# Substitutions in a minibinder against a Bacteroides pyogenes sigma factor

The target was the RNA polymerase ECF-type sigma factor from Bacteroides pyogenes.

Target sequence: MENEIELIKGCRAGSDSARKQLYTLYSQRMLAVCFRYTGDMDAAHDVLHDAFIKIFTNFSFRGDSSLTTWITRVMVTQSIDYLRREKKMSRLVVHEEQLPEVPDLPDMRERRSPKSN

Starting minibinder: SEEEEEREAFEARLEAFEERFADAFIRVRRMKKSGKASAEEIERLVRKLREQAHEAKTELLRAAPPAERDDVEALFKEFFEVLEDLLD

A model of the two together, with the target as the first chain:
């Protein structure tokens, strides 16, 4: 009902209902973003929740971008942080899928790949 | 409005690169962990990804609204750092 402006105001004010609404609106889409980096759904859920905790603890959205773009950047940053920490942990425990052939990597100047694993 | 359309186009291009980078990064990391690729091959793939990320950064900074420039710089700094971790 209310527009994005009211949601942002509520999140800045620390409103629990605004926080729940933000999470409801974005969580599924952002889970997909996180999973693209982690490759593991349990890890993606962990990254997602940690990212939202960071968003709610310090709601620093300035309005210079769309809200979606800003949230996505938080998710990517948190996913990268996870990968760096997981690099250290993966030496101890390996949850590894069988890896098929290497997909086409070289041409990243343009978008070419459909969505894949 | 035209400004909104340009912002949306920039944001779509950024998202598309983020998706492509994630796919490529994870694949190289899995190749490294599996031991199927030599260290030289991994280094070559990382160098190629680094070059492509630099090109994308330049293109995105050119298209970015001025208010987005610092965020684009910070995001690509993160990408470069995680790429370097692959060479350890």
């Amino acid at each position: 009902m209310e527009n994005e402006i009211e949601l942002i105001k509520g999140c800045r004010a620390g409103s629990d209902s605004a926080r729940k609404q933000l999470y409801t609106l974005y969580s599924q889409r952002m889970l997909a973003v996180c999973f693209r980096y982690t490759g593991d759904m349990d890890a993606a859920h962990d990254v997602l929740h940690d990212a939202f905790i960071k968003i709610f603890t310090n709601f620093s959205f300035r309005g210079d971008s769309s809200l979606t773009t800003w949230i996505t950047r938080v998710m990517v940053t948190q996913s990268i942080d996870y990968l760096r920490r997981e690099k250290k942990m993966s030496r101890l425990v390996v949850h590894e899928e069988q890896l098929p052939e290497v997909p086409d990597l070289p041409d990243m100047r343009e978008r070419r790949s459909p969505k894949s694993n | 409005s035209e400004e909104e359309e340009e912002r949306e186009a920039f944001e779509a291009r950024l998202e598309a690169f983020e998706e492509r980078f994630a796919d490529a990064f994870i694949r190289v990391r899995r190749m490294k962990k599996s031991g199927k690729a030599s260290a030289e091959e991994i280094e070559r793939l990382v160098r190629k990804l680094r070059e492509q990320a630099h090109e994308a950064k330049t293109e995105l900074l050119r298209a970015a609204p001025p208010a987005e420039r610092d965020d684009v710089e910070a995001l690509f700094k993160e990408f470069f750092e995680v790429l370097e971790d692959l060479l350890d």

All structures and binding effects described here were predicted by computation, and none was measured in the laboratory.

## F21L

F21L, in the binder's first helix, ranked lower than the starting design, which remained the current lead. F21 had only grazed target Y37, yet with leucine the complex could not be modelled reliably. The aromatic ring may have mattered more than that light contact suggested, perhaps by supporting the binder's own packing.

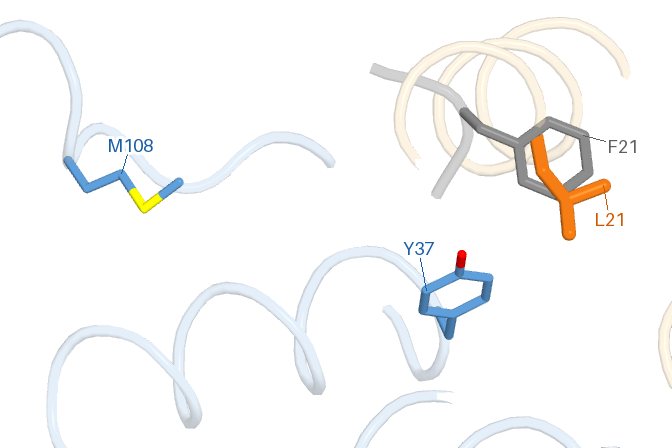
F21L near target Y37 and M108, with the old side chain in gray, the new one in orange and target residues in blue. Each close-up shows one of several predicted models, with close polar atoms joined by dashes; the description keeps to bonds found in a majority of the models.

## A22E

A22E, one residue along, underperformed in silico and was dropped. The binder's alanine had rested against target R36 and Y37, and the variant found no dependable placement. A glutamate beside an arginine looks attractive, but the space was probably too tight for a longer, charged side chain.

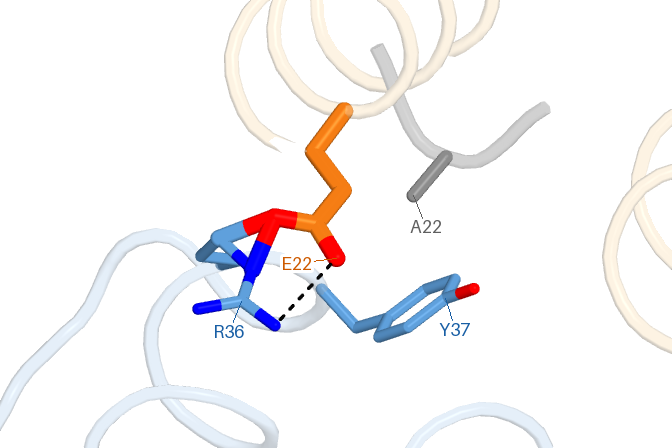
A22E beside target R36 and Y37.

## A22I

Isoleucine at the same position ranked far lower than the current lead and was also discarded. Where alanine had fitted against target R36 and Y37, the binding mode became uncertain. With both a charged and a hydrophobic replacement faring poorly, size looked like the shared problem.

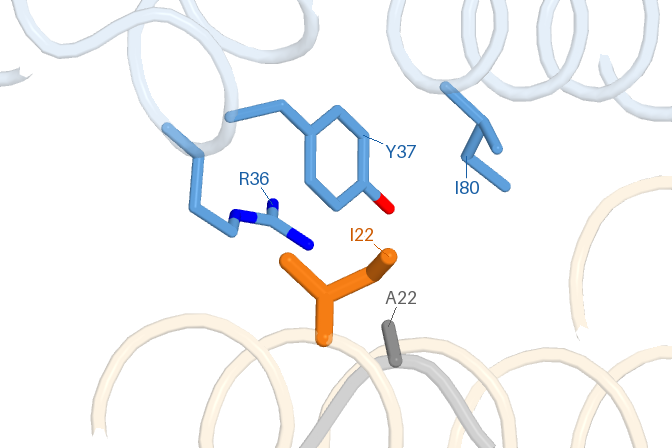
A22I with target R36, Y37 and I80.

## S34D

S34D left the ranking essentially unchanged, and serine stayed. Neither residue made a persistent contact with the target from this spot at the end of the binder's first helix, so the added negative charge apparently had little to act on.

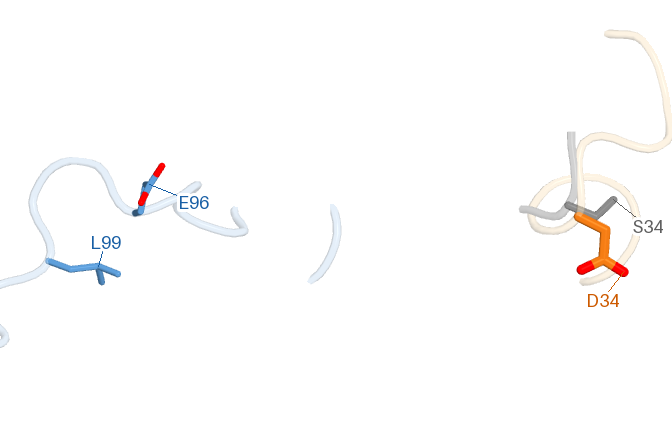
S34D with target E96 and L99.

## L75K

In the binder's third helix, L75K underperformed by a wide margin in silico and was not kept. Leucine had lightly touched target R73 and V76, whereas the lysine variant could not be placed with confidence. Lysine would change the packing shape and bring a positive charge near R73, and either could have been costly.

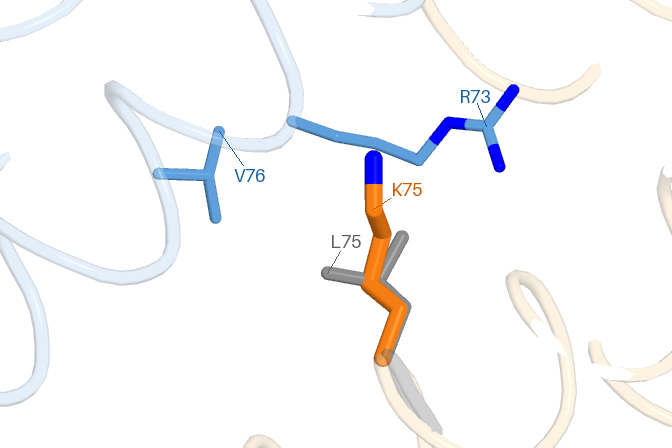
L75K with target R73 and V76, the variant laid onto the earlier design's pose.

## D85R

Reversing a charge near the binder's C-terminus with D85R gave a lower rank, so aspartate was retained. D85 had formed a salt bridge with target R84 and lain against K87, to which its main chain was hydrogen bonded. The variant had no trustworthy pose, plausibly because arginine replaced attraction with repulsion at this basic patch.

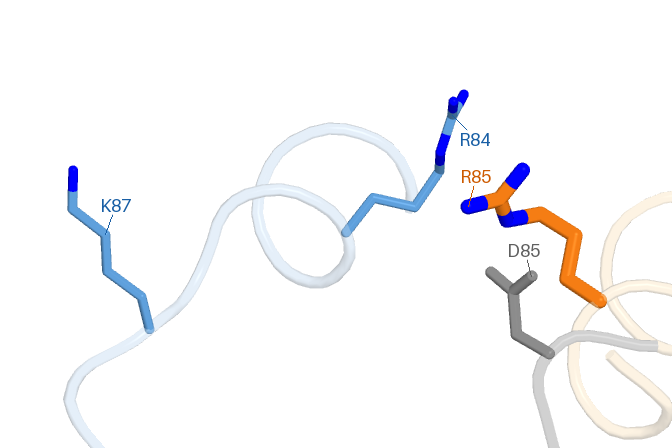
D85R beside target R84 and K87.

## R20S

R20S, in the first helix, ranked level with the current lead and was not adopted. Arginine had no lasting partner, while serine touched P106 in the target's C-terminal tail. Binder F17, R27 and L49 also picked up contacts with that tail, at M108, the E101 backbone and L105 respectively.

Meanwhile, binder E68 lost its hydrogen bond to the target S65 backbone, and binder D71 its salt bridge with target R62. The gains and losses may have cancelled, or the tail contacts may have been worth little.

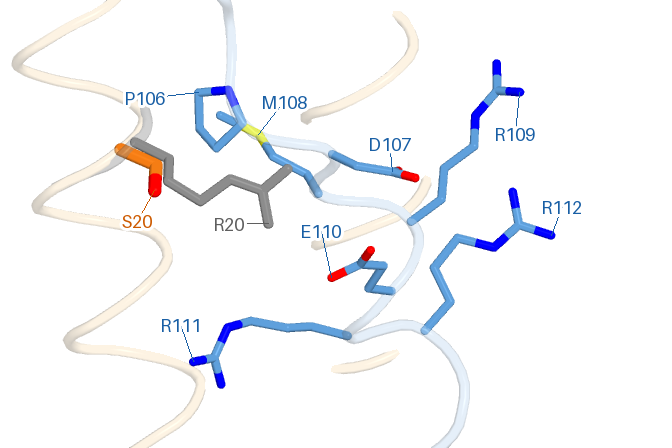
R20S with the target stretch from P106 to R112.

## D71Q

The third-helix substitution D71Q underperformed in silico and was set aside. The binder's aspartate had lain against target R73 and formed salt bridges with both R62 and R73. Glutamine can hydrogen bond but has no charge to offer those arginines, which may explain why the variant lacked a well-defined pose.

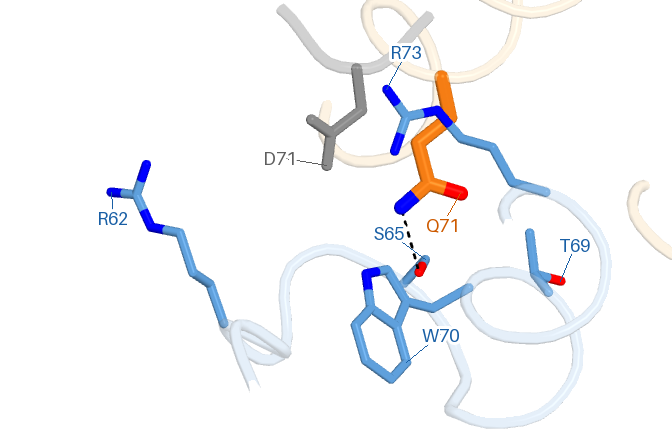
D71Q among target R62, S65, T69, W70 and R73.

## E18W

E18W, in the first helix, ranked far below the current lead and went no further. E18 had hydrogen bonded to target Y37 through its main chain, an interaction tryptophan could in principle have kept. No reliable complex emerged, however, suggesting that the large, rigid indole did not fit.

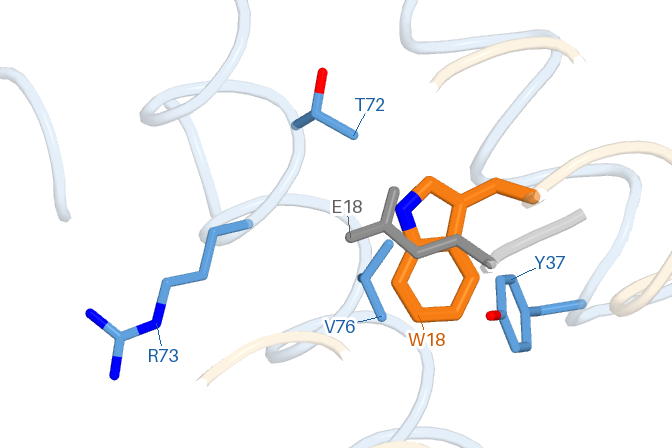
E18W with target Y37, T72, R73 and V76.

## E18M

Methionine at the same position strongly outperformed the starting design in silico, and E18M became the current lead. The main-chain hydrogen bond to target Y37 survived, and the new side chain settled against target T72 and V76. Binder E15 also gained a hydrogen bond to target T69, while binder D85 lost its main-chain bond to target K87.

The surface at T72 and V76 seemed to suit a nonpolar side chain slim and flexible enough to follow it. Glutamate was presumably too polar for that role, and tryptophan too bulky.

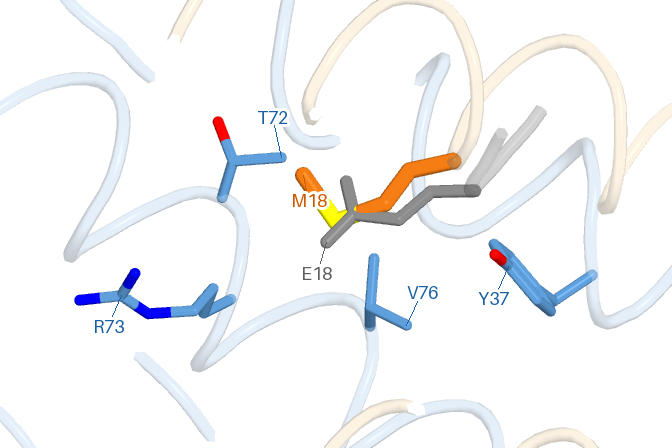
E18M with target Y37, T72, R73 and V76.

## A22G

Added to the E18M design, A22G ranked higher and was carried forward in the current lead. Glycine only brushed target R36 and Y37, where alanine had been in firm contact. Around it, binder D23 came to rest against target R36, E81 against target R84 and E11 against target S65, while binder E68 stopped leaning on S65.

Glycine usually costs a helix some stability, but here removing the methyl group may have let the two proteins seat more closely. That reading also fitted the poor showing of glutamate and isoleucine.

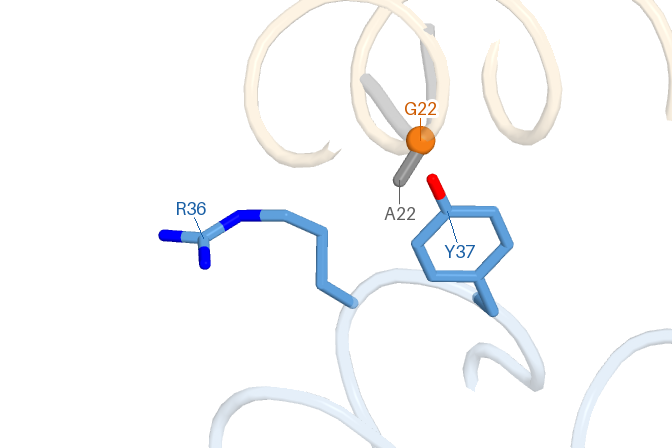
A22G beside target R36 and Y37, the old binder laid onto the new pose.

## L75I

Conservative as it looked, L75I ranked far lower than the current lead, and leucine stayed. Both isomers lay against target R73, but with isoleucine the binder shifted and its E15 lost the hydrogen bond to target T69. Branching at the beta carbon may have disturbed the fit. Taken with the lysine result, this suggested that hydrophobicity alone was not enough and leucine's shape mattered.

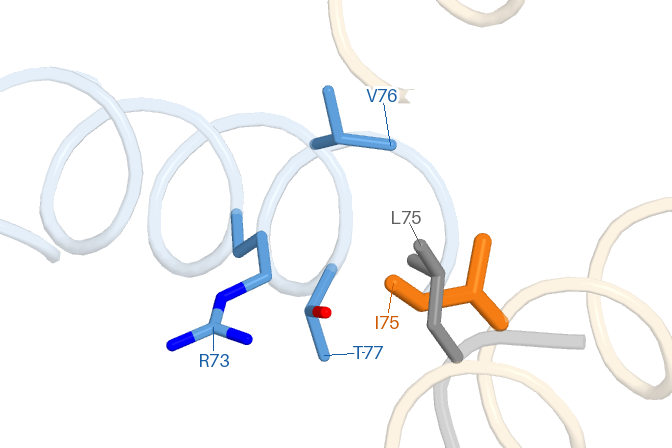
L75I with target R73, V76 and T77.

## E11Q

E11Q, early in the first helix, underperformed heavily in silico and was rejected. The binder's glutamate had nestled against target S65 and T69, hydrogen bonding to the S66 backbone and to the side chains of S66 and T69. Glutamine kept only a hydrogen bond to S66.

The binder also moved. Its E68 lost the salt bridge with target R73, and its E78 and E81 drew away from target I80 and R84. New contacts from binder E68, L75 and D85 to target S65, V76 and K87 did not compensate. This cluster of hydrogen-bond donors probably needed a carboxylate, which accepts through both oxygens.

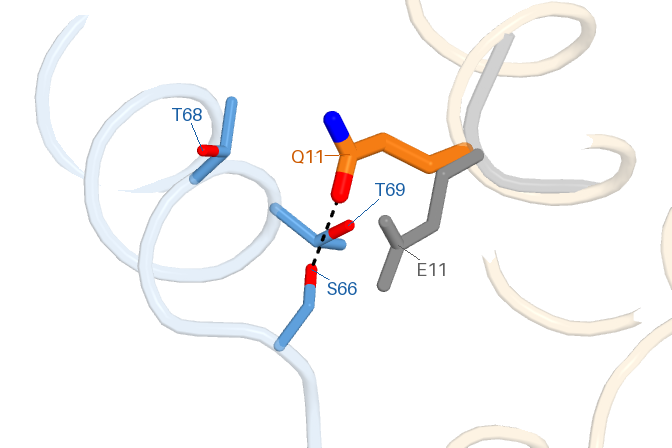
E11Q with target S66, T68 and T69, the old binder laid onto the new pose.

## S34M

S34M made no appreciable difference to the ranking and was not taken up. The pose shifted, but methionine, like serine and aspartate before it, found no regular partner on the target. Binder position 34 appeared to lie outside the working interface.

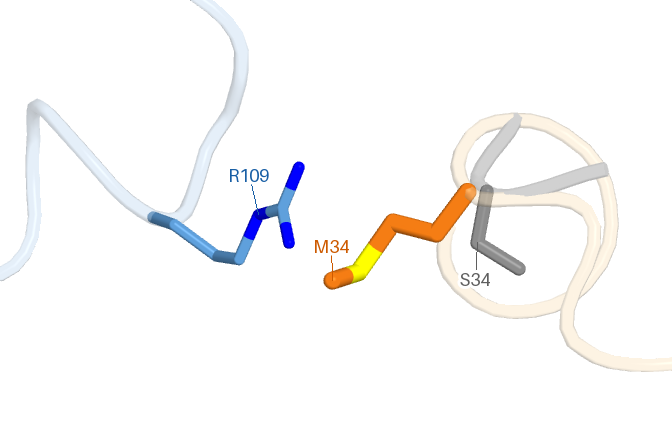
S34M with target R109, the old binder laid onto the new pose.

## D71I

With D71I the design ranked far lower, so the current lead kept its aspartate. D71 had been lying against target R73 in a salt bridge, whereas isoleucine contacted target S65 and T69 in a displaced pose. Binder E68 also lost its salt bridge with R73 and replaced binder E11 against S65, and binder E15 lost its hydrogen bond to T69.

Both neutral replacements had now fared poorly, pointing to a need for negative charge opposite R73.

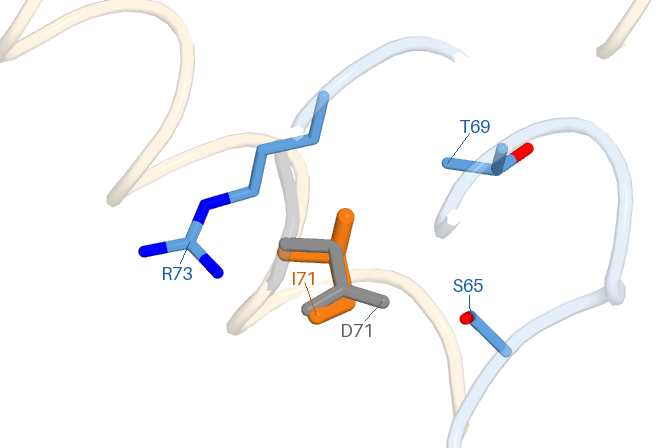
D71I with target S65, T69 and R73, the old binder laid onto the new pose.

## Q52N

Q52N, in the binder's second helix, performed on a par with the current lead in silico, and glutamine stayed. Neither amide engaged the target consistently, so shortening the side chain by a methylene presumably left the interface alone.

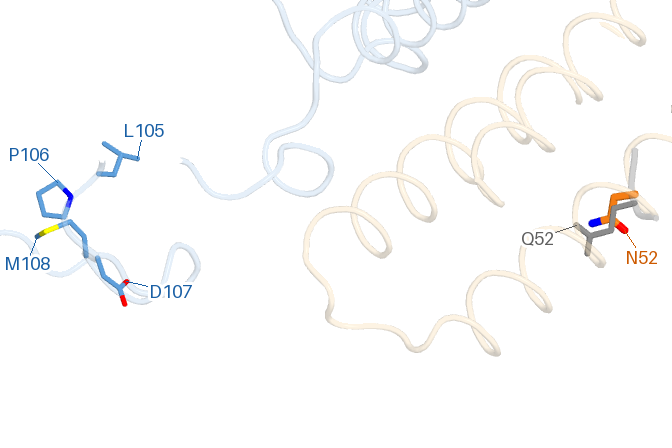
Q52N with target L105, P106, D107 and M108.

## E78K

The third-helix charge reversal E78K outperformed the current lead in silico and joined E18M and A22G. Glutamate had lain against target I80 with its charge close to that of target D81. Lysine kept the I80 contact, added one with target T77 and formed a salt bridge with D81, while binder D85 recovered its main-chain hydrogen bond to target K87.

Turning repulsion into attraction was the likely source of the gain, helped by lysine's long aliphatic stem.

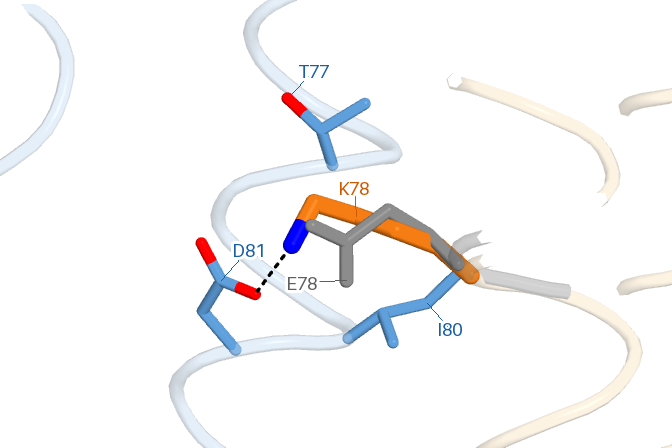
E78K with target T77, I80 and D81.

## A67S

A67S, near the start of the third helix, ranked about the same as the current lead and was left out. Serine sat against target D64 as alanine had, and its hydroxyl formed no new hydrogen bond. Binder M18 gained a contact with target R73, without any evident benefit.

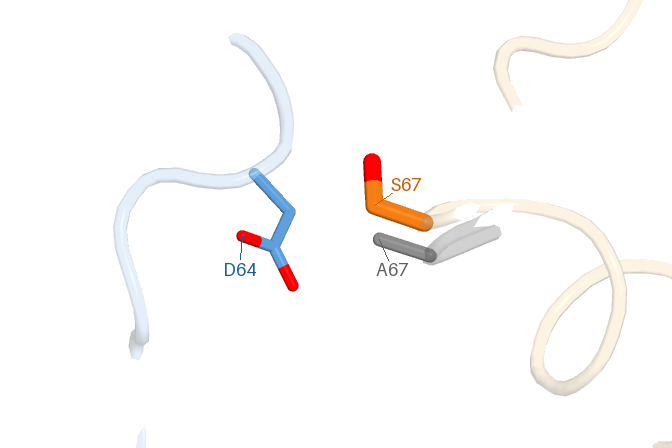
A67S beside target D64.

## The resulting design: E18M+A22G+E78K

The best design overall was E18M+A22G+E78K, which ranked far higher than the starting minibinder and had a confidently predicted interface.

Final sequence: SEEEEEREAFEARLEAFMERFGDAFIRVRRMKKSGKASAEEIERLVRKLREQAHEAKTELLRAAPPAERDDVEALFKKFFEVLEDLLD

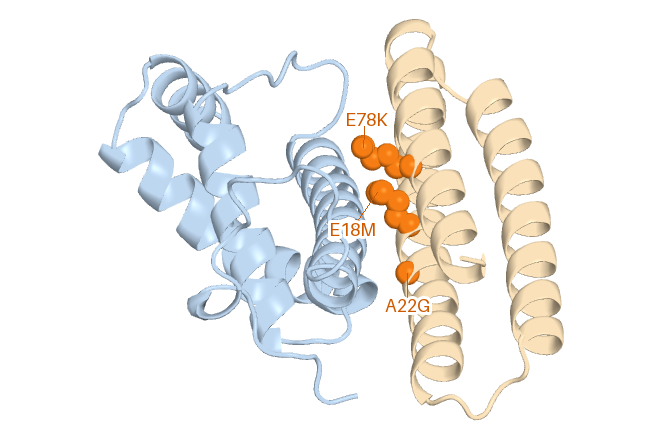
The whole final complex, with the target in pale blue, the binder in pale orange and the side chains that differ from the start as orange spheres.

## What the predictions favored against this target

The predictions favored a binder whose first and third helices laid closely fitted nonpolar side chains on target Y37, T72, V76, I80 and L83. Binder position 18 did best with flexible methionine against T72 and V76, and position 22 with glycine, leaving room for target R36 and Y37. F21 against target Y37 and L75 against target R73 were best left alone. Binder F25, F79 and V82 completed this surface, though they were never varied.

Around that core, the models preferred polar groups matched to their immediate partners. Binder E11 supplied a carboxylate for target S66 and T69, D71 one for target R62 and R73, and D85 one for target R84. At binder position 78, opposite target D81, lysine was preferred. The substitutions tried at binder positions 20, 34, 52 and 67 made little difference.

The changes to avoid, by these predictions, were bulk at binder position 22, a large rigid ring at 18, a leucine in place of the ring at 21, a differently shaped or charged residue at 75, and loss of the negative charge at 11, 71 or 85.